# Fitting a minibinder to a GIY-YIG nuclease family protein

The surface to be covered belongs to a GIY-YIG nuclease family protein from Burkholderiales. It spans a helical face, a neighboring strand and adjoining loops, and mixes hydrophobic side chains with charged ones. The 64-residue binder meets it with an N-terminal loop and two helices.

Target sequence, possibly one domain of the protein: MNDTRHLTKAYKASAPPMGVYAIRNRINQRYFLGASLNLDAAQNRHRFELGMRGHRSAALQRDWLAHGAEAFEFEVVDMVRPRSEPGIDYQAELDALLELWSAEFALRGGHAYRLGVEP

Starting binder: QRRYLTDEERREFLERMRQRMIKEIPQLEEELKRGSPEGSKEIRADLRAARKILAAAEALLKRQ

The two are predicted to dock like this:
């Protein structure tokens, strides 16, 4: 515990950050993009939902059941630095970043998992 | 691996997305004027998406 607290400033700055993340299926390269004020909590929530067979993406849930949890990787796409100014709406910033990264991944030819049932 | 984008990397990404939408929106607007009724629904959806992306990029660039 204390050893991790004496690591570099960059390592300390990485403690429960906010940002945009991807859950990537390593078998078919599909991904689920999201944003969160707490990236660790987001990962735990998705794993819990998938374990309970209650995930909001039917296709992701199906692939999770078919391939197992070990086929999936939680990736951090873009972290947002906390800033000292008061009144910053980080949720709005995260929503905007998610929109932009969603567009960027699609332009790169990516195949996203979508919410709900896919055609 | 968790790392922050540099301010330069983020600005470059935001500006690239902004420029793409600045170019795309007028093209979609022209297609809408010349398009048939059957094609208009998809073009309007693309316009809404492009305008949303542009607004997001501009808002984030202001915060840089």
């Amino acid at each position: 515990m204390n050893d991790t607290r004496h690591l570099t400033k960059a390592y300390k700055a990485s403690a429960p950050p906010m940002g945009v993340y991807a859950i990537r299926n390593r078998i078919n390269q599909r991904y689920f993009l999201g944003a969160s004020l707490n990236l660790d909590a987001a990962q735990n929530r998705h794993r819990f939902e998938l374990g309970m067979r209650g995930h909001r993406s039917a296709a992701l849930q199906r692939d999770w059941l078919a391939h197992g949890a070990e086929a999936f990787e939680f990736e951090v796409v873009d972290m947002v630095r906390p800033r000292s100014e008061p009144g910053i709406d980080y949720q709005a910033e995260l929503d905007a970043l998610l929109e932009l990264w969603s567009a960027e991944f699609a332009l790169r030819g990516g195949h996203a998992y979508r919410l709900g049932v896919e055609p | 691996q968790r790392r922050y984008l540099t301010d330069e990397e983020r600005r470059e990404f935001l500006e690239r997305m902004r420029q793409r939408m600045i170019k795309e929106i007028p093209q979609l607007e022209e297609e809408l004027k010349r398009g048939s009724p059957e094609g208009s629904k998809e073009i309007r959806a693309d316009l809404r998406a492009a305008r949303k992306i542009l607004a997001a990029a501009e808002a984030l660039l202001k915060r840089q």

All structures and effects described here are computed, with each predicted complex judged at its interface, and none is measured. Each variant is built on the working design, the best so far, and compared with it. Swaps are always in the binder, and target residues are labelled as such.

## Variant 1

Problem: What happens when the starting binder takes Gln1Glu in the loop, Arg10Tyr and Phe13Met in helix 1, and Leu60Ile in helix 2?

Solution: The result is a large predicted loss, and the starting binder stays. The variant cannot be placed reliably, so only the old contacts offer clues. Arg10 forms a salt bridge with target Asp78 and a hydrogen bond to the backbone of target Met79, while Phe13 lies against target Leu100, Trp101 and Glu104. Losing that charge and that ring may both matter.

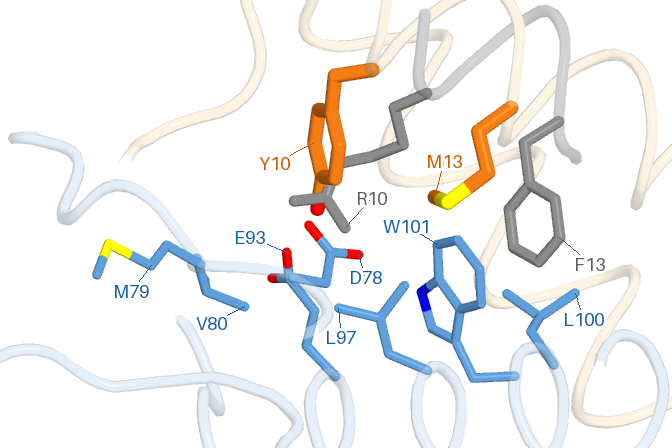
Arg10Tyr and Phe13Met near target Asp78, Met79, Leu100 and Trp101, with old side chains gray, new ones orange and target residues blue. The close-ups each come from a single predicted structure, whose polar contacts are dashed; some don't hold up in repeat predictions, and the text doesn't count them.

## Variant 2

Problem: How do Arg16Asn and Met17Glu in helix 1 fare with Lys52Ser and Ile53Tyr in helix 2?

Solution: They are far inferior by the score and are dropped. Binder positions 16 and 20 lose their salt bridges to target Glu104, and Ser52 keeps only a hydrogen bond to target Glu99. Glu17 puts a negative charge near target Glu104, where methionine offers a neutral surface. Tyr53 adds contact with target Glu99, but the poorer charge match probably outweighs it.

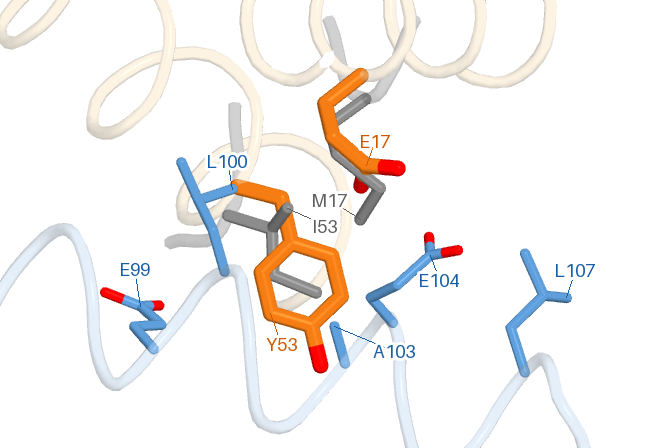
Met17Glu and Ile53Tyr beside target Glu99, Leu100, Ala103 and Glu104.

## Variant 3

Problem: What follows from Tyr4Gln and Leu5Phe in the loop?

Solution: The pair is computed to be strongly unfavorable and is discarded. Tyr4 spans target Met79, Val80 and Arg81, whereas Gln4 reaches only the methionine. Phe5 gains target Trp101 and binder Asp7 pairs with target Arg81, yet binder Arg2 lets go of target Asp40, Val76 and Met79. The loop appears to lose its seating.

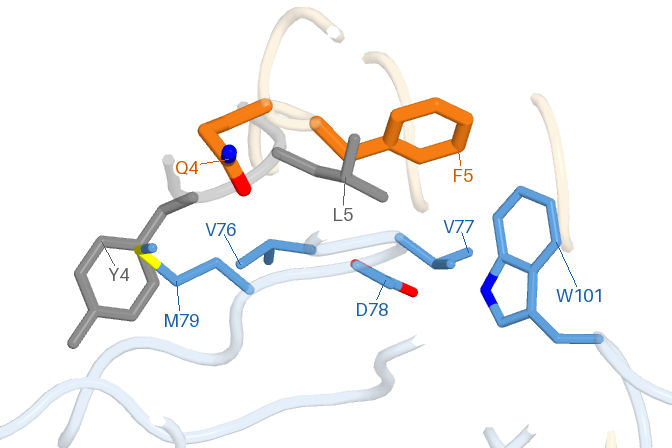
Tyr4Gln and Leu5Phe near target Asp78, Met79 and Trp101, with the old binder laid onto the new pose.

## Variant 4

Problem: Where does Tyr4His in the loop lead, together with Phe13Tyr, Arg16Tyr and Met17Leu in helix 1?

Solution: It leads to a large predicted loss, and nothing is kept. The binder shifts, with His4 retaining only target Met79, Tyr13 only target Trp101, and Leu17 only target Leu100. Tyr16 gives up the salt bridge to target Glu104. Even similar-looking side chains can, in combination, thin out an interface.

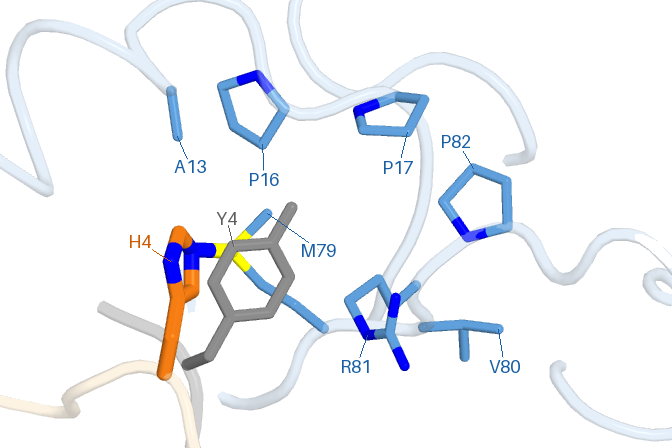
Tyr4His beside target Met79, Val80 and Arg81.

## Variant 5

Problem: What do Arg2Val in the loop and Leu60Phe in helix 2 do?

Solution: This variant is much inferior by the score and is set aside. Val2 still touches target Val76 and Met79 but cannot pair with target Asp40. Phe60 adds target Leu100 to leucine's contacts, while binder Ala56 and Ala57 lose target Ala96 and Leu100, respectively. The bulky ring may prop the helices apart.

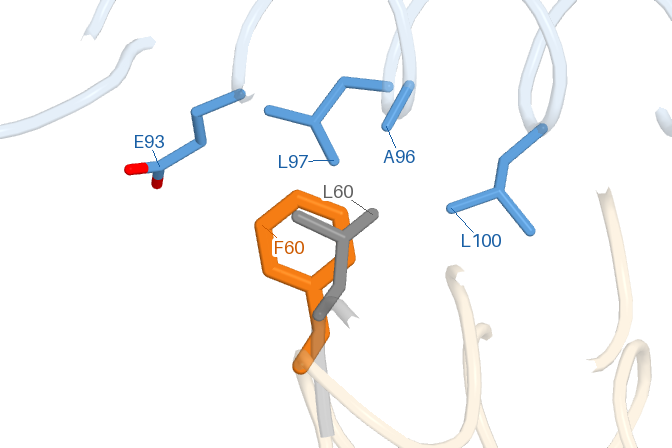
Leu60Phe against target Glu93, Ala96, Leu97 and Leu100.

## Variant 6

Problem: What comes of Tyr4Asp in the loop with Arg10Tyr, Met17Gln and Arg20Asn in helix 1?

Solution: A large predicted loss rules the set out. No dependable binding arrangement emerges. The swaps remove the ring that covers target Met79 to Arg81, along with the arginines that pair with target Asp78 and Glu104. Any of these could contribute.

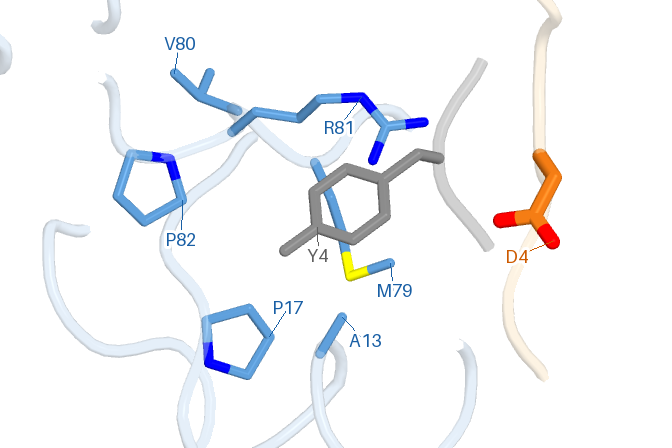
Tyr4Asp near target Met79, Val80 and Arg81, with the variant laid onto the earlier design's pose.

## Variant 7

Problem: How does Leu60Phe fare when its partner in the loop is Arg2Asn?

Solution: It is computed to be unfavorable, though less so than variant 5, and the starting binder remains. Asn2 keeps only target Val76. Phe60 again reaches target Leu100 as binder Ala56 and Ala57 lose contact, which supports the idea of crowding. The contacts do not explain why asparagine does better than valine.

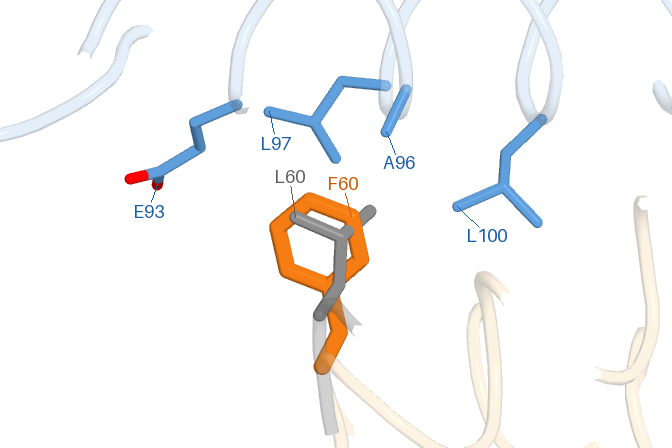
Leu60Phe among target Glu93, Ala96, Leu97 and Leu100.

## Variant 8

Problem: What do Ala56Ile and Leu60Met, a turn apart in helix 2, produce?

Solution: They produce a predicted gain and enter the working design. Ile56 keeps alanine's contacts with target Ala96 and Leu100 and adds target Glu99, while Met60 holds target Ala96 and Leu97 but leaves Glu93. Binder Ile53 gains target Glu99 and Leu100, although binder Met17 and Ala57 lose that leucine. A larger hydrophobic group beside a flexible one plausibly fits this shallow patch better, but their shares cannot be separated.

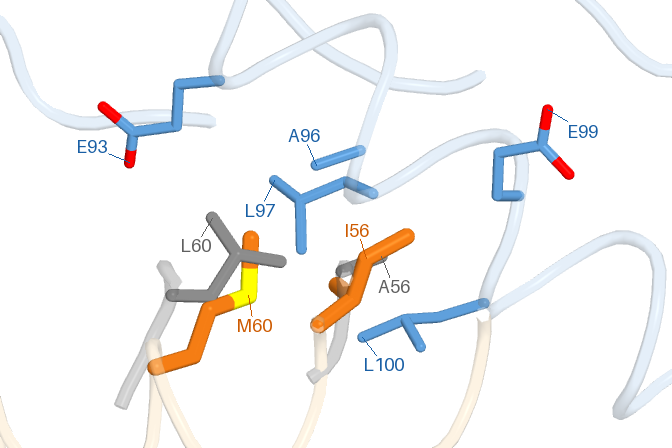
Ala56Ile and Leu60Met facing target Ala96, Leu97, Glu99 and Leu100.

## Variant 9

Problem: What is the effect of Arg2Ile in the loop, Met17Tyr in helix 1, and Ile56Arg and Met60Val in helix 2?

Solution: The combination is far inferior by the score and is rejected. Its position on the target is uncertain. Arg56 would bring a long, charged chain to where isoleucine covers target Ala96 and Leu100, and the shorter Val60 might not reach target Leu97. Both explanations are conjecture.

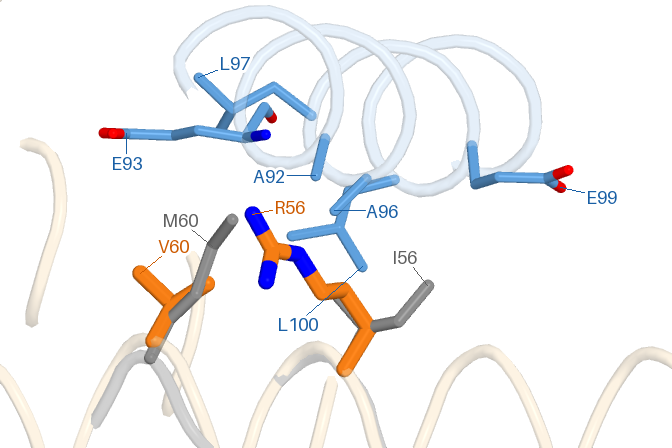
Ile56Arg and Met60Val near target Ala96, Leu97 and Leu100, with the variant laid onto the earlier design's pose.

## Variant 10

Problem: How does the binder respond to Arg2Asn in the loop, Phe13Leu and Arg16Tyr in helix 1, and Ile53Lys in helix 2?

Solution: The swaps are computed to be highly unfavorable, and none is retained. The prediction settles on no trustworthy complex. The arginines that pair with target Asp40 and Glu104 are gone, and lysine replaces a hydrophobic contact with target Leu100 and Ala103. The damage may be cumulative.

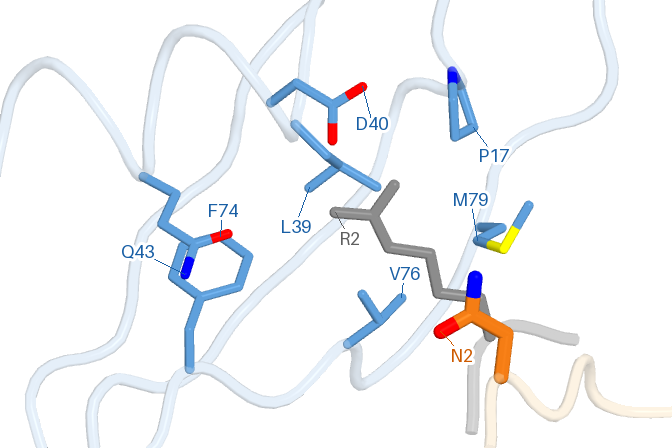
Arg2Asn near target Asp40, Val76 and Met79, with the variant laid onto the earlier design's pose.

## Variant 11

Problem: What about Arg2Val in the loop, Phe13Tyr and Met17Asn in helix 1, and Ile53Trp in helix 2?

Solution: The predicted loss is large, so the working design stands. New contacts cannot be read with any certainty. Asn17 puts a short polar group where methionine meets target Ala103 and Leu107, and tryptophan may be too big for isoleucine's place beside target Leu100 and Ala103.

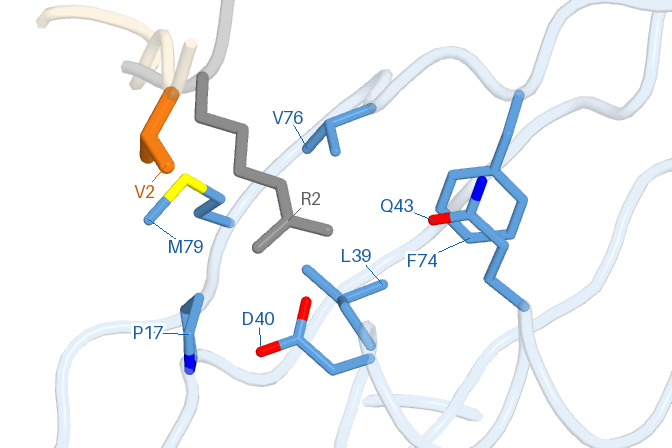
Arg2Val near target Asp40, Val76 and Met79, with the variant laid onto the earlier design's pose.

## Variant 12

Problem: What do Met17Ile in helix 1 and Arg63Gln near the end of helix 2 change?

Solution: They are about level by the score and are not adopted. Ile17 keeps target Glu104 but gives up Ala103 and Leu107, and binder Arg10 loses its backbone hydrogen bond to target Met79. Neither residue at position 63 makes lasting contact. Methionine's extra reach seems dispensable.

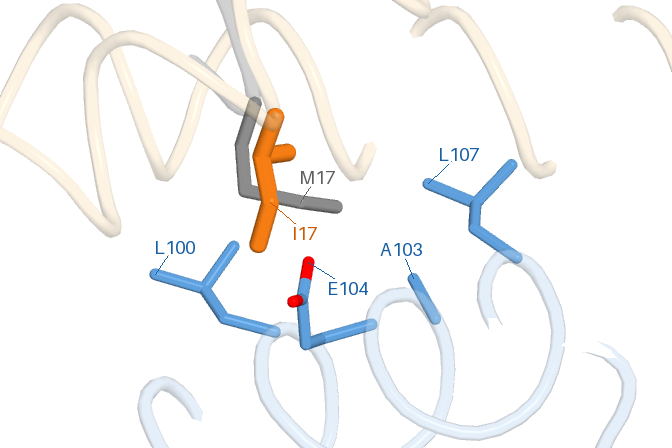
Met17Ile beside target Ala103, Glu104 and Leu107.

## Variant 13

Problem: What results from Leu5Met in the loop, Arg16His and Met17Ile in helix 1, and Ile53Val in helix 2?

Solution: This variant is superior by the score and becomes the working design. Met5 trades target Asp78 for Trp101, and binder Met21 gains target Leu107. His16 replaces the salt bridge to target Glu104 with a hydrogen bond. That may help by removing a positive charge near target Arg108 while keeping a link that Asn16 and Tyr16 lack in variants 2 and 4.

The contacts explain the gain only partly. Ile17 retains just target Glu104 and Val53 just target Ala103. Binder Arg10 loses its backbone hydrogen bond, Arg20 its salt bridge, and Met60 its contact with target Ala96.

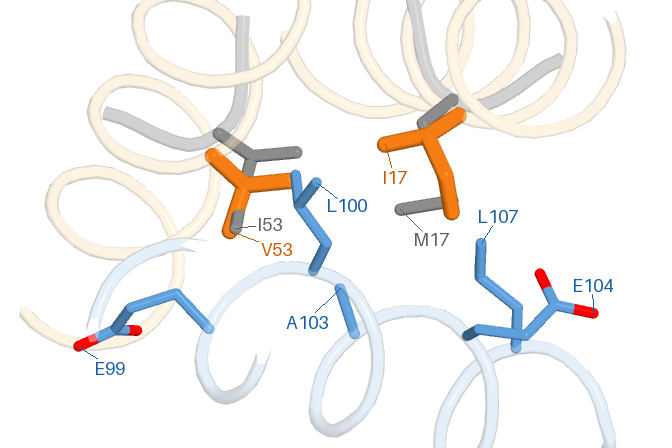
Met17Ile and Ile53Val near target Leu100, Ala103, Glu104 and Leu107.

## Variant 14

Problem: How do Met5Glu in the loop and Ile56Trp in helix 2 turn out?

Solution: They bring a large predicted loss and are abandoned. The binder has no convincing placement. Glu5 would put an acid at the contact with target Trp101, near target Asp78, and Trp56 may overfill the space over target Ala96 and Leu100. Either could be responsible.

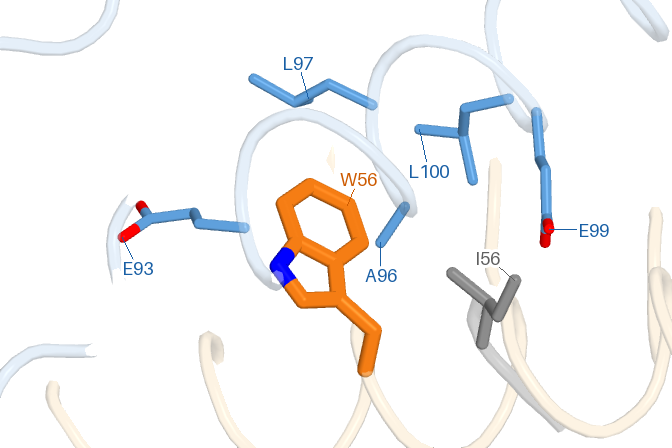
Ile56Trp beside target Ala96, Glu99 and Leu100.

## Variant 15

Problem: What happens with Gln1Leu in the loop, Phe13Val and Arg20Glu in helix 1, and Val53Pro in helix 2?

Solution: The set is computed to be roughly neutral, leaving the working design in place. Val13 keeps target Trp101 and Glu104, and binder Leu14 picks up target Leu100, perhaps compensating for the missing ring. Glu20 still touches target Leu107, Pro53 still meets target Ala103, and Leu1 stays clear. In this setting, neither the ring at 13 nor the positive charge at 20 looks essential.

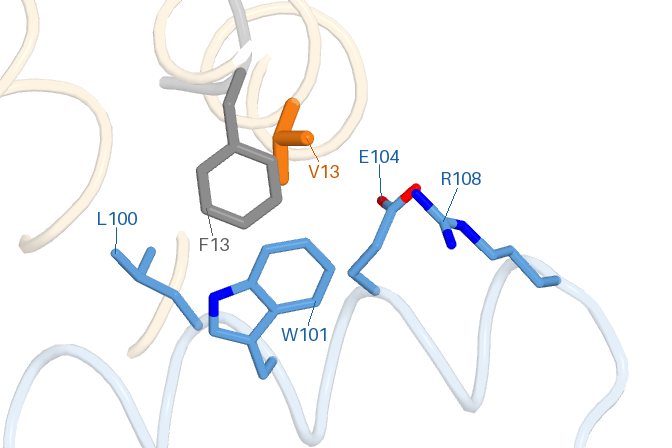
Phe13Val facing target Leu100, Trp101 and Glu104.

## Variant 16

Problem: How does helix 2 take Ala50Lys, Val53Ala, Met60Arg and Lys62Ala?

Solution: There is no clear predicted gain or loss, and the swaps are not kept. Arg60 exchanges methionine's contact with target Leu97 for a salt bridge and a backbone hydrogen bond to target Glu93, apparently an even trade. Lys50 grazes target Leu107, Ala53 only brushes the target helix, and position 62 stays out of the interface.

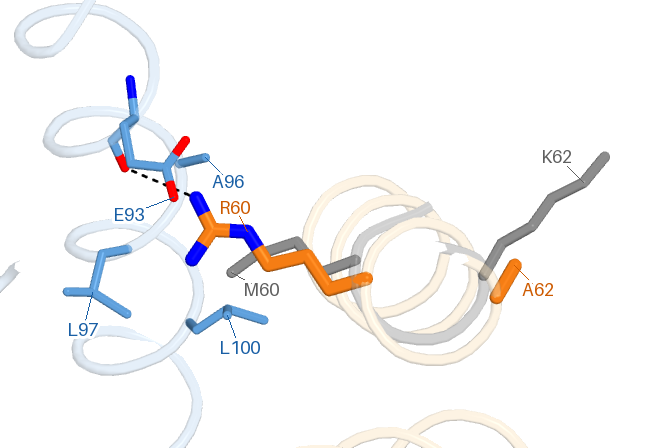
Met60Arg and Lys62Ala, with target Glu93, Ala96 and Leu97.

## Variant 17

Problem: What difference do Arg2Gln in the loop and Arg20Lys in helix 1 make?

Solution: The variant is about equal by the score, so the working design is unchanged. Gln2 keeps target Met79 but loses Pro17, Val76 and the salt bridge to Asp40. Lys20 rests against target Leu107 as arginine does. The bridge therefore seems optional here, which hints that its absence alone does not explain variants 5 and 7.

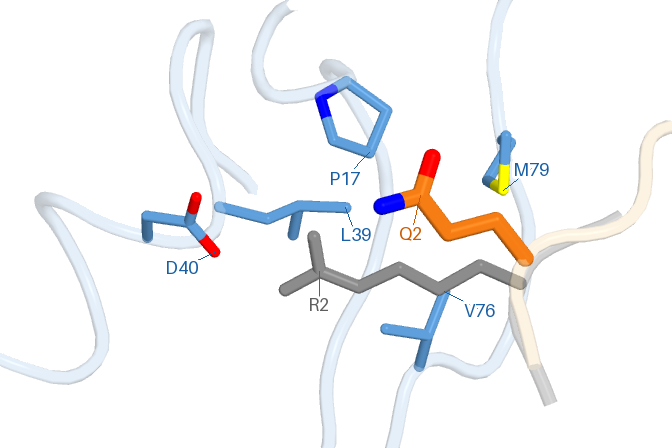
Arg2Gln near target Pro17, Asp40, Val76 and Met79.

## Variant 18

Problem: What is the outcome of Tyr4Glu in the loop and Met21Ile in helix 1?

Solution: The pair is computed to be unfavorable and is left out. Glu4 touches target Arg81 and hydrogen-bonds to its backbone, but loses tyrosine's hold on target Met79 and Val80. Ile21 falls short of target Leu107, and binder Met5 leaves target Trp101. One new polar bond apparently cannot replace that much hydrophobic contact.

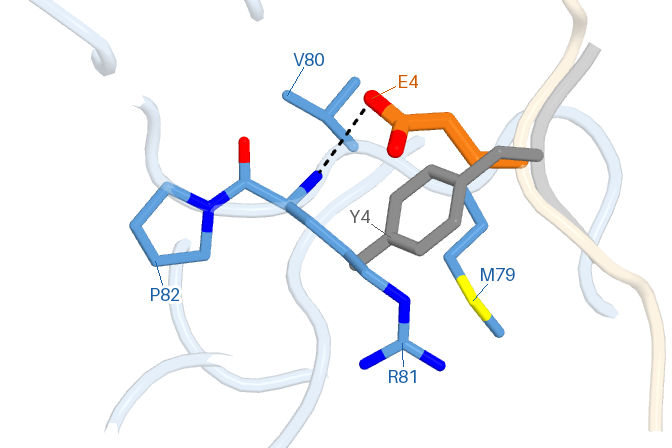
Tyr4Glu beside target Met79, Val80 and Arg81.

## What this target wants from a binder

The best design overall is variant 13, which carries Leu5Met, Arg16His, Met17Ile, Ile53Val, Ala56Ile and Leu60Met. It is far superior to the start by the score, and its interface is predicted with confidence.

Final binder: QRRYMTDEERREFLEHIRQRMIKEIPQLEEELKRGSPEGSKEIRADLRAARKVLAIAEAMLKRQ

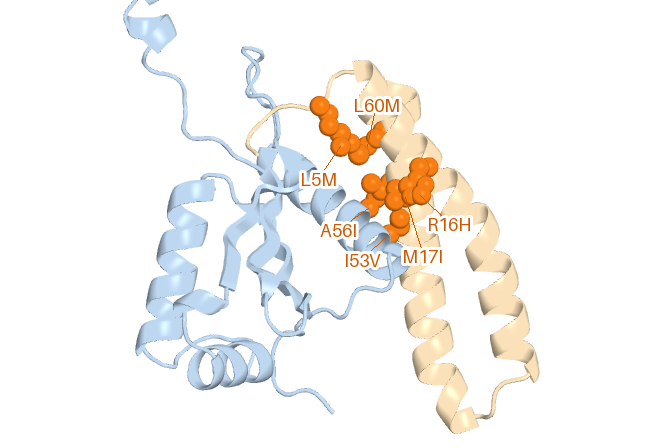
The final complex, with the target pale blue, the binder pale orange and side chains that differ from the start as orange spheres.

Along the target's strand and loop, the predictions favor binder Tyr4 across target Met79, Val80 and Arg81, and binder Arg10 paired with target Asp78. Every variant that replaces either does worse, although always with other swaps present.

On the target helix, they favor moderately sized hydrophobic side chains. Binder Ile56 covers target Ala96 and Leu100, Met60 meets target Leu97, Met5 and Phe13 meet target Trp101, and Met21 reaches target Leu107. The helix's acids suit polar partners, with binder Lys52 at target Glu99 and His16 at target Glu104.

Other choices look flexible, since variants with Gln2, Val13, Glu20 or Lys20, Ala53 or Pro53, and Arg60 hold roughly level. The predictions argue, on the evidence of combined swaps, against large rings at binder positions 53, 56 and 60, acids at 4, 5 and 17, and removing several salt bridges without supplying other contacts.